Engineer: The target is GL16454, a protein from the obscura group, or possibly one domain of it.

Its sequence is: MSFDRNTNNTQEPTAAAASDTREETLVESLMENLVHIRVQQRSSSRKTITTVQGLAAEFDLKKITRACRKEFACNGTVTEHPEQGLVIHLEGDQRENVRQWLIKTDLCKPDQLKVH

The starting binder is a 125-residue nanobody: AVQLQASGGGFVQPGGSLRLSCAASGFSIDIATMGWFRQAPGKEREFVSAIIGILDKIYYADSVKGRFTISRDNSKNTVYLQMNSLRAEDTATYYCAARHGVLEPADEPEAYKYWGQGTQVTVSS

Backbone model:
């Protein structure tokens, strides 16, 4: 975010350019990690589950999950895993739906997304 | 299609209050970045306030901080701007704007993809 914290337009000539280097660093960190979109087939039921791993921790994943449930007409939840952190689970094979939606909503850049 | 409908402008004396509304359709404000901008005749469009929905962060221009409050009602998909202690320099056409994502600064009008019709606020004695 490059809003001006005081009302003057003087920007520091640093790499962050005046406003707030912490805000620019936050935006960069939000885009650093790969987001992994996978499908798993449950062995006992042939049903599939799509997982989304690696979304920035600053994002409210419950809001994202709620939006995906409405958009894709599926169930979904957020779970915590010891190694993977918070992971979104969506019922069905939603891989292409999630990929397109994350790009459309500017939550991820296309080169951040790895669809397995 | 995405539409934004701004309303609530009017005439008010200095020190008075107004509440602007921005009803959105075609997207969810819950995950969007919603902004208020204003433009007086002959001046550039200026940032007033924004809410970054996916981060739950709110920003104000220094000139309005402490007097204006941005809020939202997700059940009505509507963003509000409560304007208190109004001054003559607050006179402008007020615009609501929207975009998704967090990749661009919330205070840059060029970062916003969708714009509502303006609503006029006039502060005069």
């Amino acid at each position: 975010m490059s809003f001006d914290r005081n009302t003057n337009n003087t920007q520091e000539p640093t790499a962050a350019a005046a406003s707030d280097t912490r805000e620019e660093t936050l935006v960069e960190s939000l885009m650093e990690n790969l987001v992994h979109i996978r499908v798993q087939q449950r062995s006992s039921s042939r049903k599939t589950i799509t997982t989304v791993q690696g979304l920035a921790a600053e994002f409210d994943l419950k809001k994202i999950t709620r939006a995906c449930r409405k958009e894709f007409a599926c169930n979904g939840t957020v779970t915590e895993h010891p190694e993977q952190g918070l992971v979104i689970h969506l019922e069905g094979d939603q891989r292409e739906n999630v990929r397109q939606w994350l790009i459309k909503t500017d939550l991820c850049k296309p080169d951040q997304l790895k669809v397995h | 299609a995405v539409q934004l409908q701004a309303s609530g402008g009017g005439f008010v004396q200095p020190g008075g209050s107004l509440r602007l509304s921005c009803a959105a359709s075609g997207f969810s404000i819950d995950i969007a970045t919603m902004g208020w901008f204003r433009q007086a005749p002959g001046k550039e469009r200026e940032f007033v306030s924004a809410i970054i929905g996916i981060l739950d962060k709110i920003y104000y221009a220094d000139s309005v901080k402490g007097r204006f409050t941005i809020s939202r009602d997700n059940s009505k998909n509507t963003v509000y701007l409560q304007m208190n202690s109004l001054r003559a320099e607050d006179t402008a056409t007020y615009y609501c704007a929207a975009r998704h994502g967090v990749l661009e600064p919330a205070d840059e009008p060029e970062a916003y993809k969708y714009w509502g019709q303006g609503t006029q606020v006039t502060v005069s004695s």

Which site on the target matters here?

Analyst: A surface of helices and loops, mainly the stretches S19 to M31, E58 to A67 and W101 to K109. Numbering runs sequentially along each chain, not by an antibody scheme. Every structure and outcome here is a computed prediction, not a laboratory measurement. Each variant is built on and compared with the baseline, the best design so far.

Engineer: Binder L55 lies in CDR2, and its contacts are unknown because the starting design has no reliable placement on the target. Would L55->N hurt the binder's grip?

Analyst: No, predicted binding holds about steady. The binder remains unplaced with the polar amide, and the baseline stays.

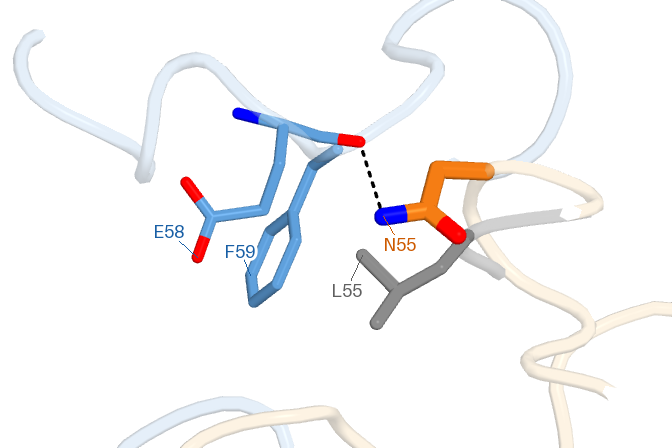
L55->N is shown near target E58 and F59, with the old side chain gray, the new one orange and target residues blue. Dashes in these pictures mark polar contacts in a single prediction; the description keeps to bonds found in a majority of the models.

Engineer: Would a variant with I54->Q in CDR2 and G101->V in CDR3 bind less well than the baseline?

Analyst: Yes, it is predicted to bind less well. One change adds polarity and the other restricts the backbone, but there are no dependable contacts to explain the loss, and neither can be blamed alone.

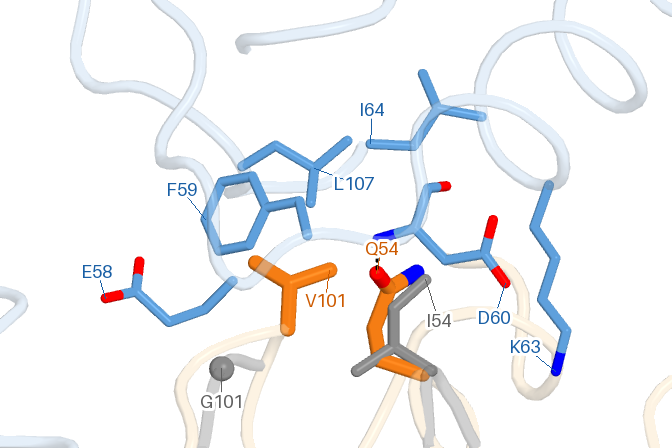
I54->Q and G101->V are shown with target E58, F59, D60, K63, I64 and L107, the old binder overlaid on the new pose.

Engineer: With L55->V in CDR2 and V102->I in CDR3, does the nanobody bind more or less avidly?

Analyst: About equally, by prediction. Both changes resize a hydrophobic side chain, the placement stays uncertain, and neither is kept.

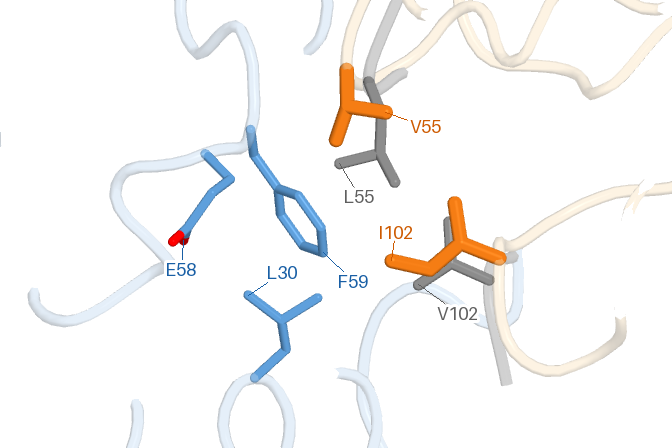
L55->V and V102->I appear with target L30, E58 and F59.

Engineer: Does P105->I, in CDR3, improve binding?

Analyst: No, it is computed to be roughly neutral. Removing proline's ring should free the backbone, but no clear binding mode emerges, so proline stays.

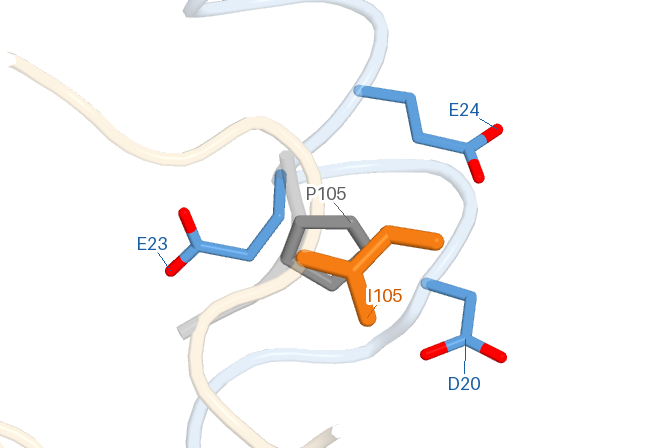
P105->I is shown with target D20, E23 and E24, the old binder overlaid on the new pose.

Engineer: Will I31->R in CDR1 and D56->Y in CDR2 let the binder engage more strongly?

Analyst: No, less strongly in the prediction. The pair adds bulk and makes the net charge more positive, but without a trustworthy pose the cause remains open. Both are dropped.

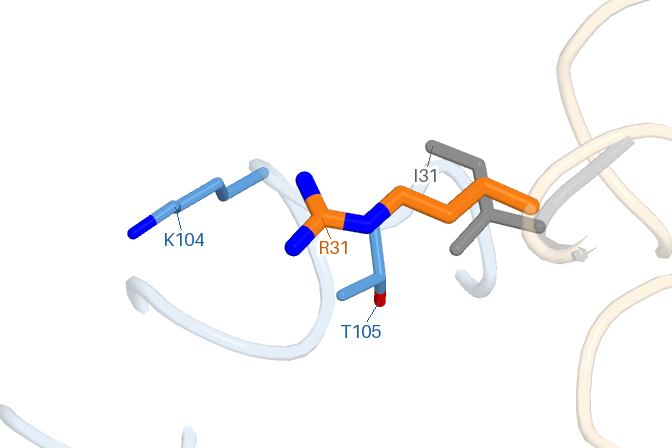
I31->R is shown with target K104 and T105, the old binder overlaid on the new pose.

Engineer: Would D30->N in CDR1, together with V102->M in CDR3, hurt the grip?

Analyst: Yes, the pair is expected to weaken binding. One removes a charge and the other lengthens a hydrophobic side chain, but their effects cannot be separated. The starting design remains the baseline.

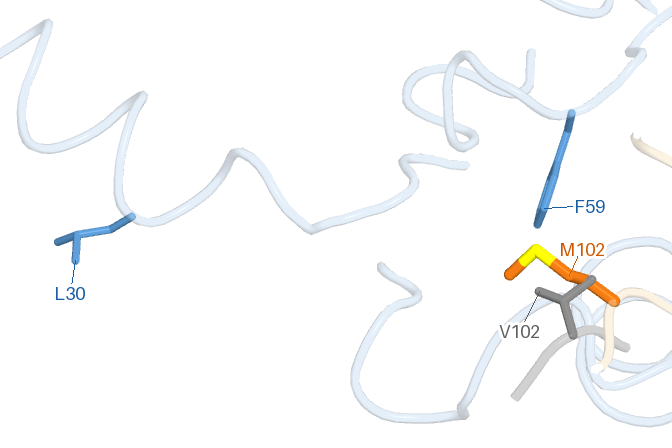
V102->M appears beside target L30 and F59.

Engineer: Binder I54 in CDR2 has no contacts that can be assigned. Would the I54->W variant bind less well?

Analyst: No, it is predicted to bind better, and it becomes the baseline. The binder now takes a defined pose. W54 rests against target F59, K63, I64, A67, W101 and L107, and forms a backbone-to-backbone hydrogen bond with target D60. The broad indole ring probably fills this largely hydrophobic pocket more fully than isoleucine can.

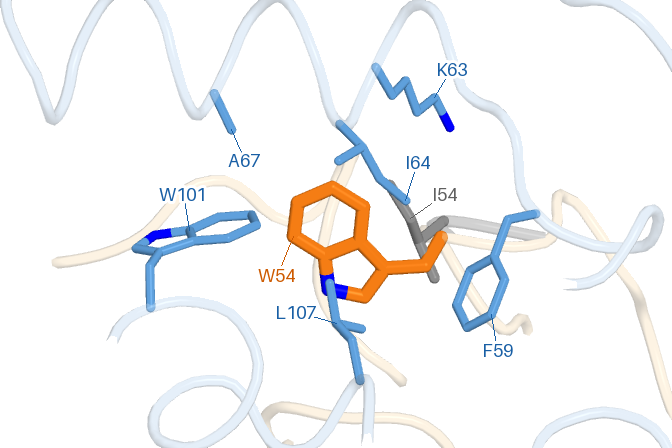
I54->W is shown among target F59, K63, I64, A67, W101 and L107, the old binder overlaid on the new pose.

Engineer: Binder D56 in CDR2 forms a salt bridge with target K63 and sits near the like charge of target D60. Does the D56->N variant bind more or less avidly?

Analyst: More avidly, as modelled, so the change is carried forward. The pose shifts, and N56 hydrogen-bonds to both target residues. A neutral amide likely suits this mixed-charge spot because it can partner the lysine without repelling the aspartate.

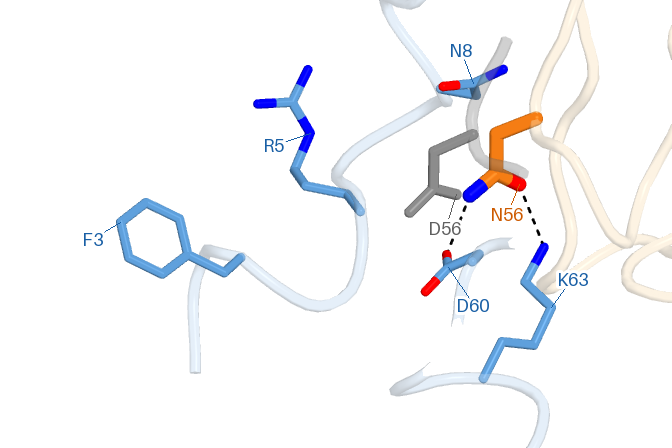
D56->N appears with target F3, R5, N8, D60 and K63.

Engineer: Binder W54 now touches target K63, I64, A67, W101 and L107, and bonds to the backbone of D60. Does W54->I improve binding?

Analyst: No, predicted binding is far worse, so tryptophan stays. Isoleucine keeps the backbone bond but lies against only target F59, I64 and L107. As the binder moves, its L55 and Y59 leave target L26, and its V102 loses a backbone bond to target D106. Binder D30, I31 and H100 gain contacts with target R66, W101 and T105 respectively, but these apparently cannot make up for an underfilled pocket.

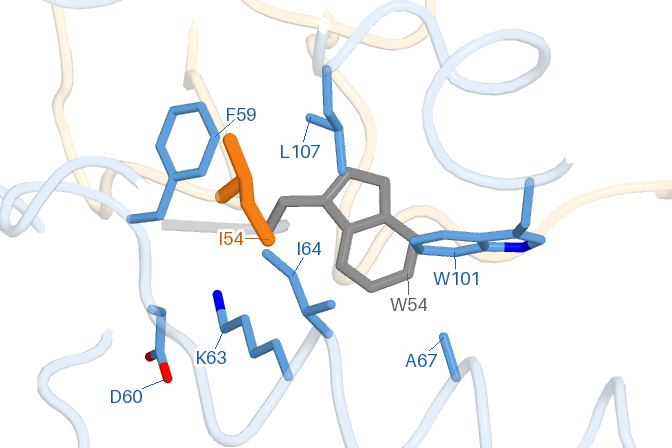
W54->I appears among target F59, D60, K63, I64, A67, W101 and L107.

Engineer: Binder L103 in CDR3 nestles against target L30, M31 and D106 through K109. Will L103->E let the binder engage more strongly?

Analyst: No, far less strongly in the prediction, and the binder no longer has a reliable placement. A carboxylate is probably costly to bury beside the target's leucines and methionine, and target D106 may repel it.

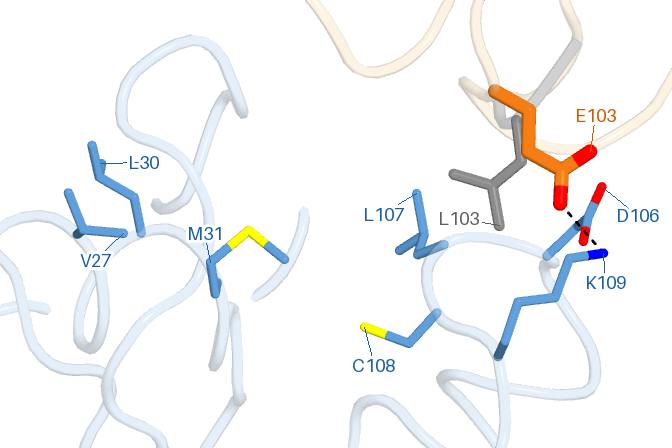
L103->E appears with target V27, L30, M31 and D106 through K109.

Engineer: Starting from the same leucine and its contacts, would L103->K hurt the grip?

Analyst: Yes, it is expected to weaken binding greatly, again leaving no dependable pose. Since both charges fare badly, the likely problem is the loss of leucine's hydrophobic fit. The baseline keeps L103.

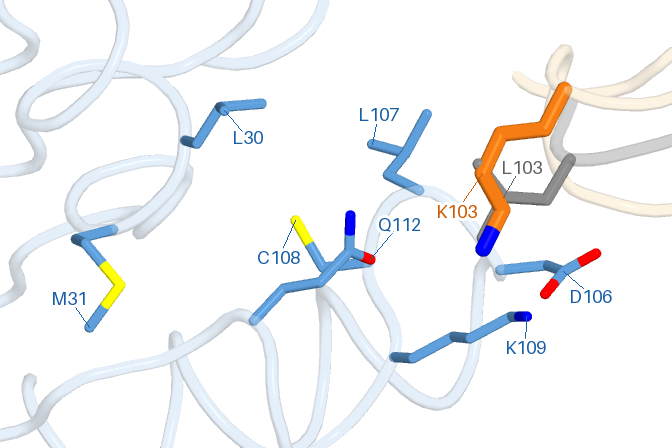
L103->K appears with target L30, M31, D106 through K109, and Q112.

Engineer: In CDR3, binder H100 only grazes target D106, and binder E108 has no consistent contact. Would a variant with H100->N and E108->R bind less well?

Analyst: No, it is predicted to bind better, and both changes enter the baseline. The pose adjusts, N100 still just brushes target D106, and R108 forms a salt bridge with target E24. Pairing a positive charge with that acidic stretch of helix is a plausible reason, but no variant isolates either change.

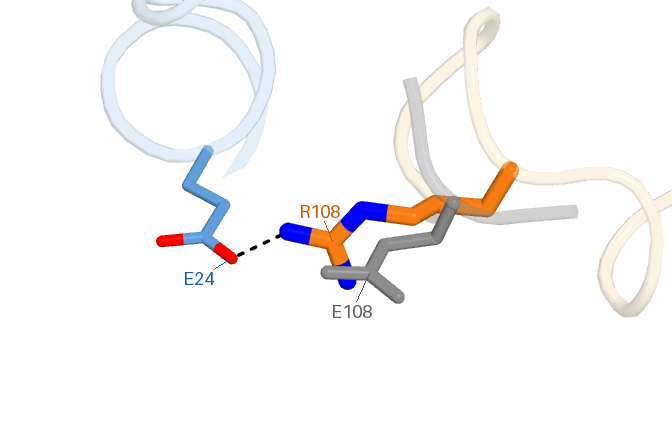
E108->R appears beside target E24.

Engineer: In this baseline, binder W54 retains its five pocket partners and its backbone bond to target D60. Does the W54->I variant bind more or less avidly here?

Analyst: Less avidly, by prediction, though the drop is smaller than before. The backbone bond survives, but packing shrinks to target I64 and L107. The binder shifts, pulling its L55 and Y59 off target L26 and its L103 off target L30. Tryptophan stays, and it seems to position other contacts as well as filling the pocket.

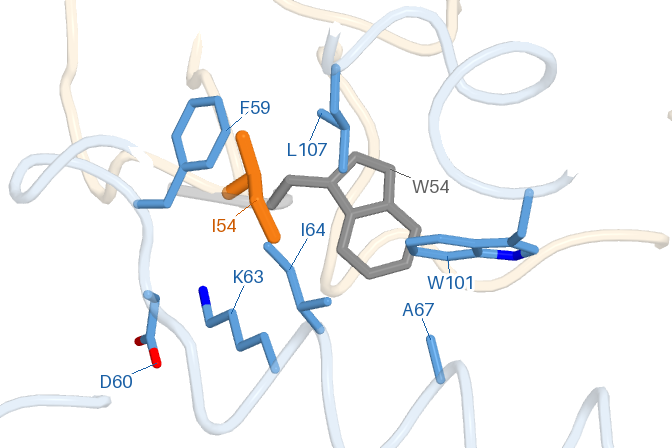
W54->I is shown with target F59, D60, K63, I64, A67, W101 and L107.

Engineer: Binder L103 now lies against target L30, M31, D106, L107 and C108. Does L103->R improve binding?

Analyst: No, computed binding is far worse, and leucine is retained. Arginine touches target M31, D106 and K109, forms a salt bridge with D106, and hydrogen-bonds to target Q112 and the L107 backbone. In the altered pose, binder N56, K57 and Y59 gain packing against target D60, E58 and F3 respectively. However, binder I31 leaves target K63, and binder V102 loses both target L30 and its backbone bond to D106. The new polar bonds probably cannot repay the disrupted hydrophobic fit.

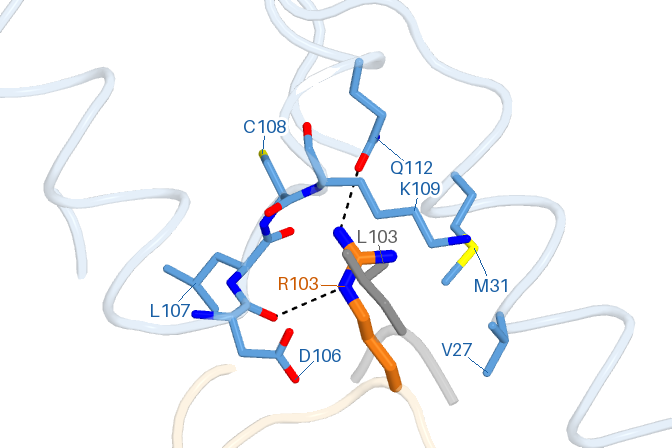
L103->R appears with target V27, M31, D106 through K109, and Q112.

Engineer: Binder S28 in CDR1 makes no lasting contact with the target. Will S28->N let the binder engage more strongly?

Analyst: No, about as strongly in the prediction. The pose moves, but asparagine finds no regular partner either, which likely explains the indifference. The baseline is unchanged.

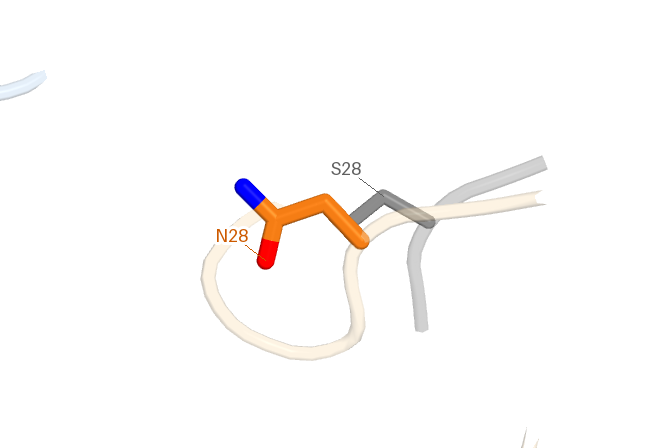
S28->N is shown with no target residue near enough to draw.

Engineer: Binder N56 in CDR2 hydrogen-bonds to target D60 and K63. Would N56->D hurt the grip?

Analyst: Yes, it is predicted to weaken binding greatly, so asparagine stays. Aspartate regains the salt bridge with target K63 but again sits near the negative D60. The pose shifts, and binder L55 loses target L30. With shape nearly unchanged, repulsion probably outweighs the salt bridge, in agreement with the opposite change earlier.

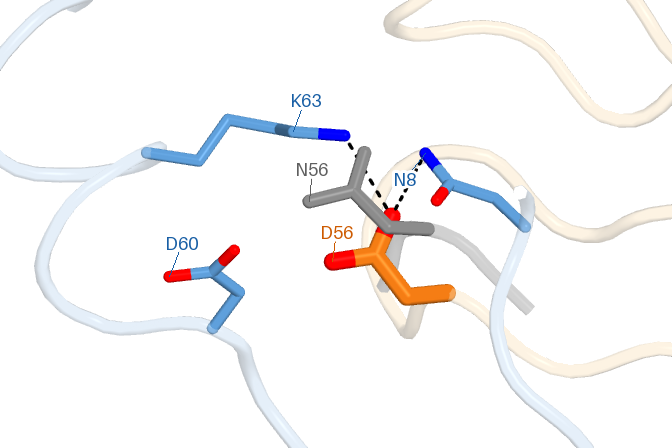
N56->D appears with target N8, D60 and K63.

Engineer: Which design is best overall?

Analyst: The one carrying I54->W, D56->N, H100->N and E108->R. It is predicted to bind far better than the start, with moderate confidence in its interface.

Its sequence is: AVQLQASGGGFVQPGGSLRLSCAASGFSIDIATMGWFRQAPGKEREFVSAIIGWLNKIYYADSVKGRFTISRDNSKNTVYLQMNSLRAEDTATYYCAARNGVLEPADRPEAYKYWGQGTQVTVSS

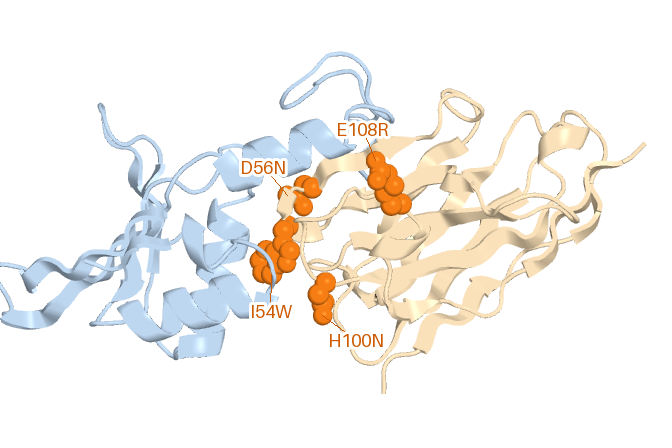
The whole final complex shows the target in pale blue and the binder in pale orange, with side chains that differ from the start as orange spheres.

Engineer: What does this target want from a binder?

Analyst: The predictions favor two hydrophobic anchors: a large aromatic at binder position 54, in the pocket around target I64, A67, W101 and L107, and leucine at binder position 103, against target L30, M31 and L107. Binder L55 and V102 extend that packing over target L30 and F59, while binder Y59 and P105 lie along the helix bearing target E23.

Around this core, they favor a neutral hydrogen-bonding amide at binder position 56, facing target D60 and K63. They also favor binder R108 opposite target E24, though that evidence comes only in combination with N100. They argue against shrinking position 54 to isoleucine, putting either charge at 103, or placing aspartate at 56, even when a salt bridge comes with the change.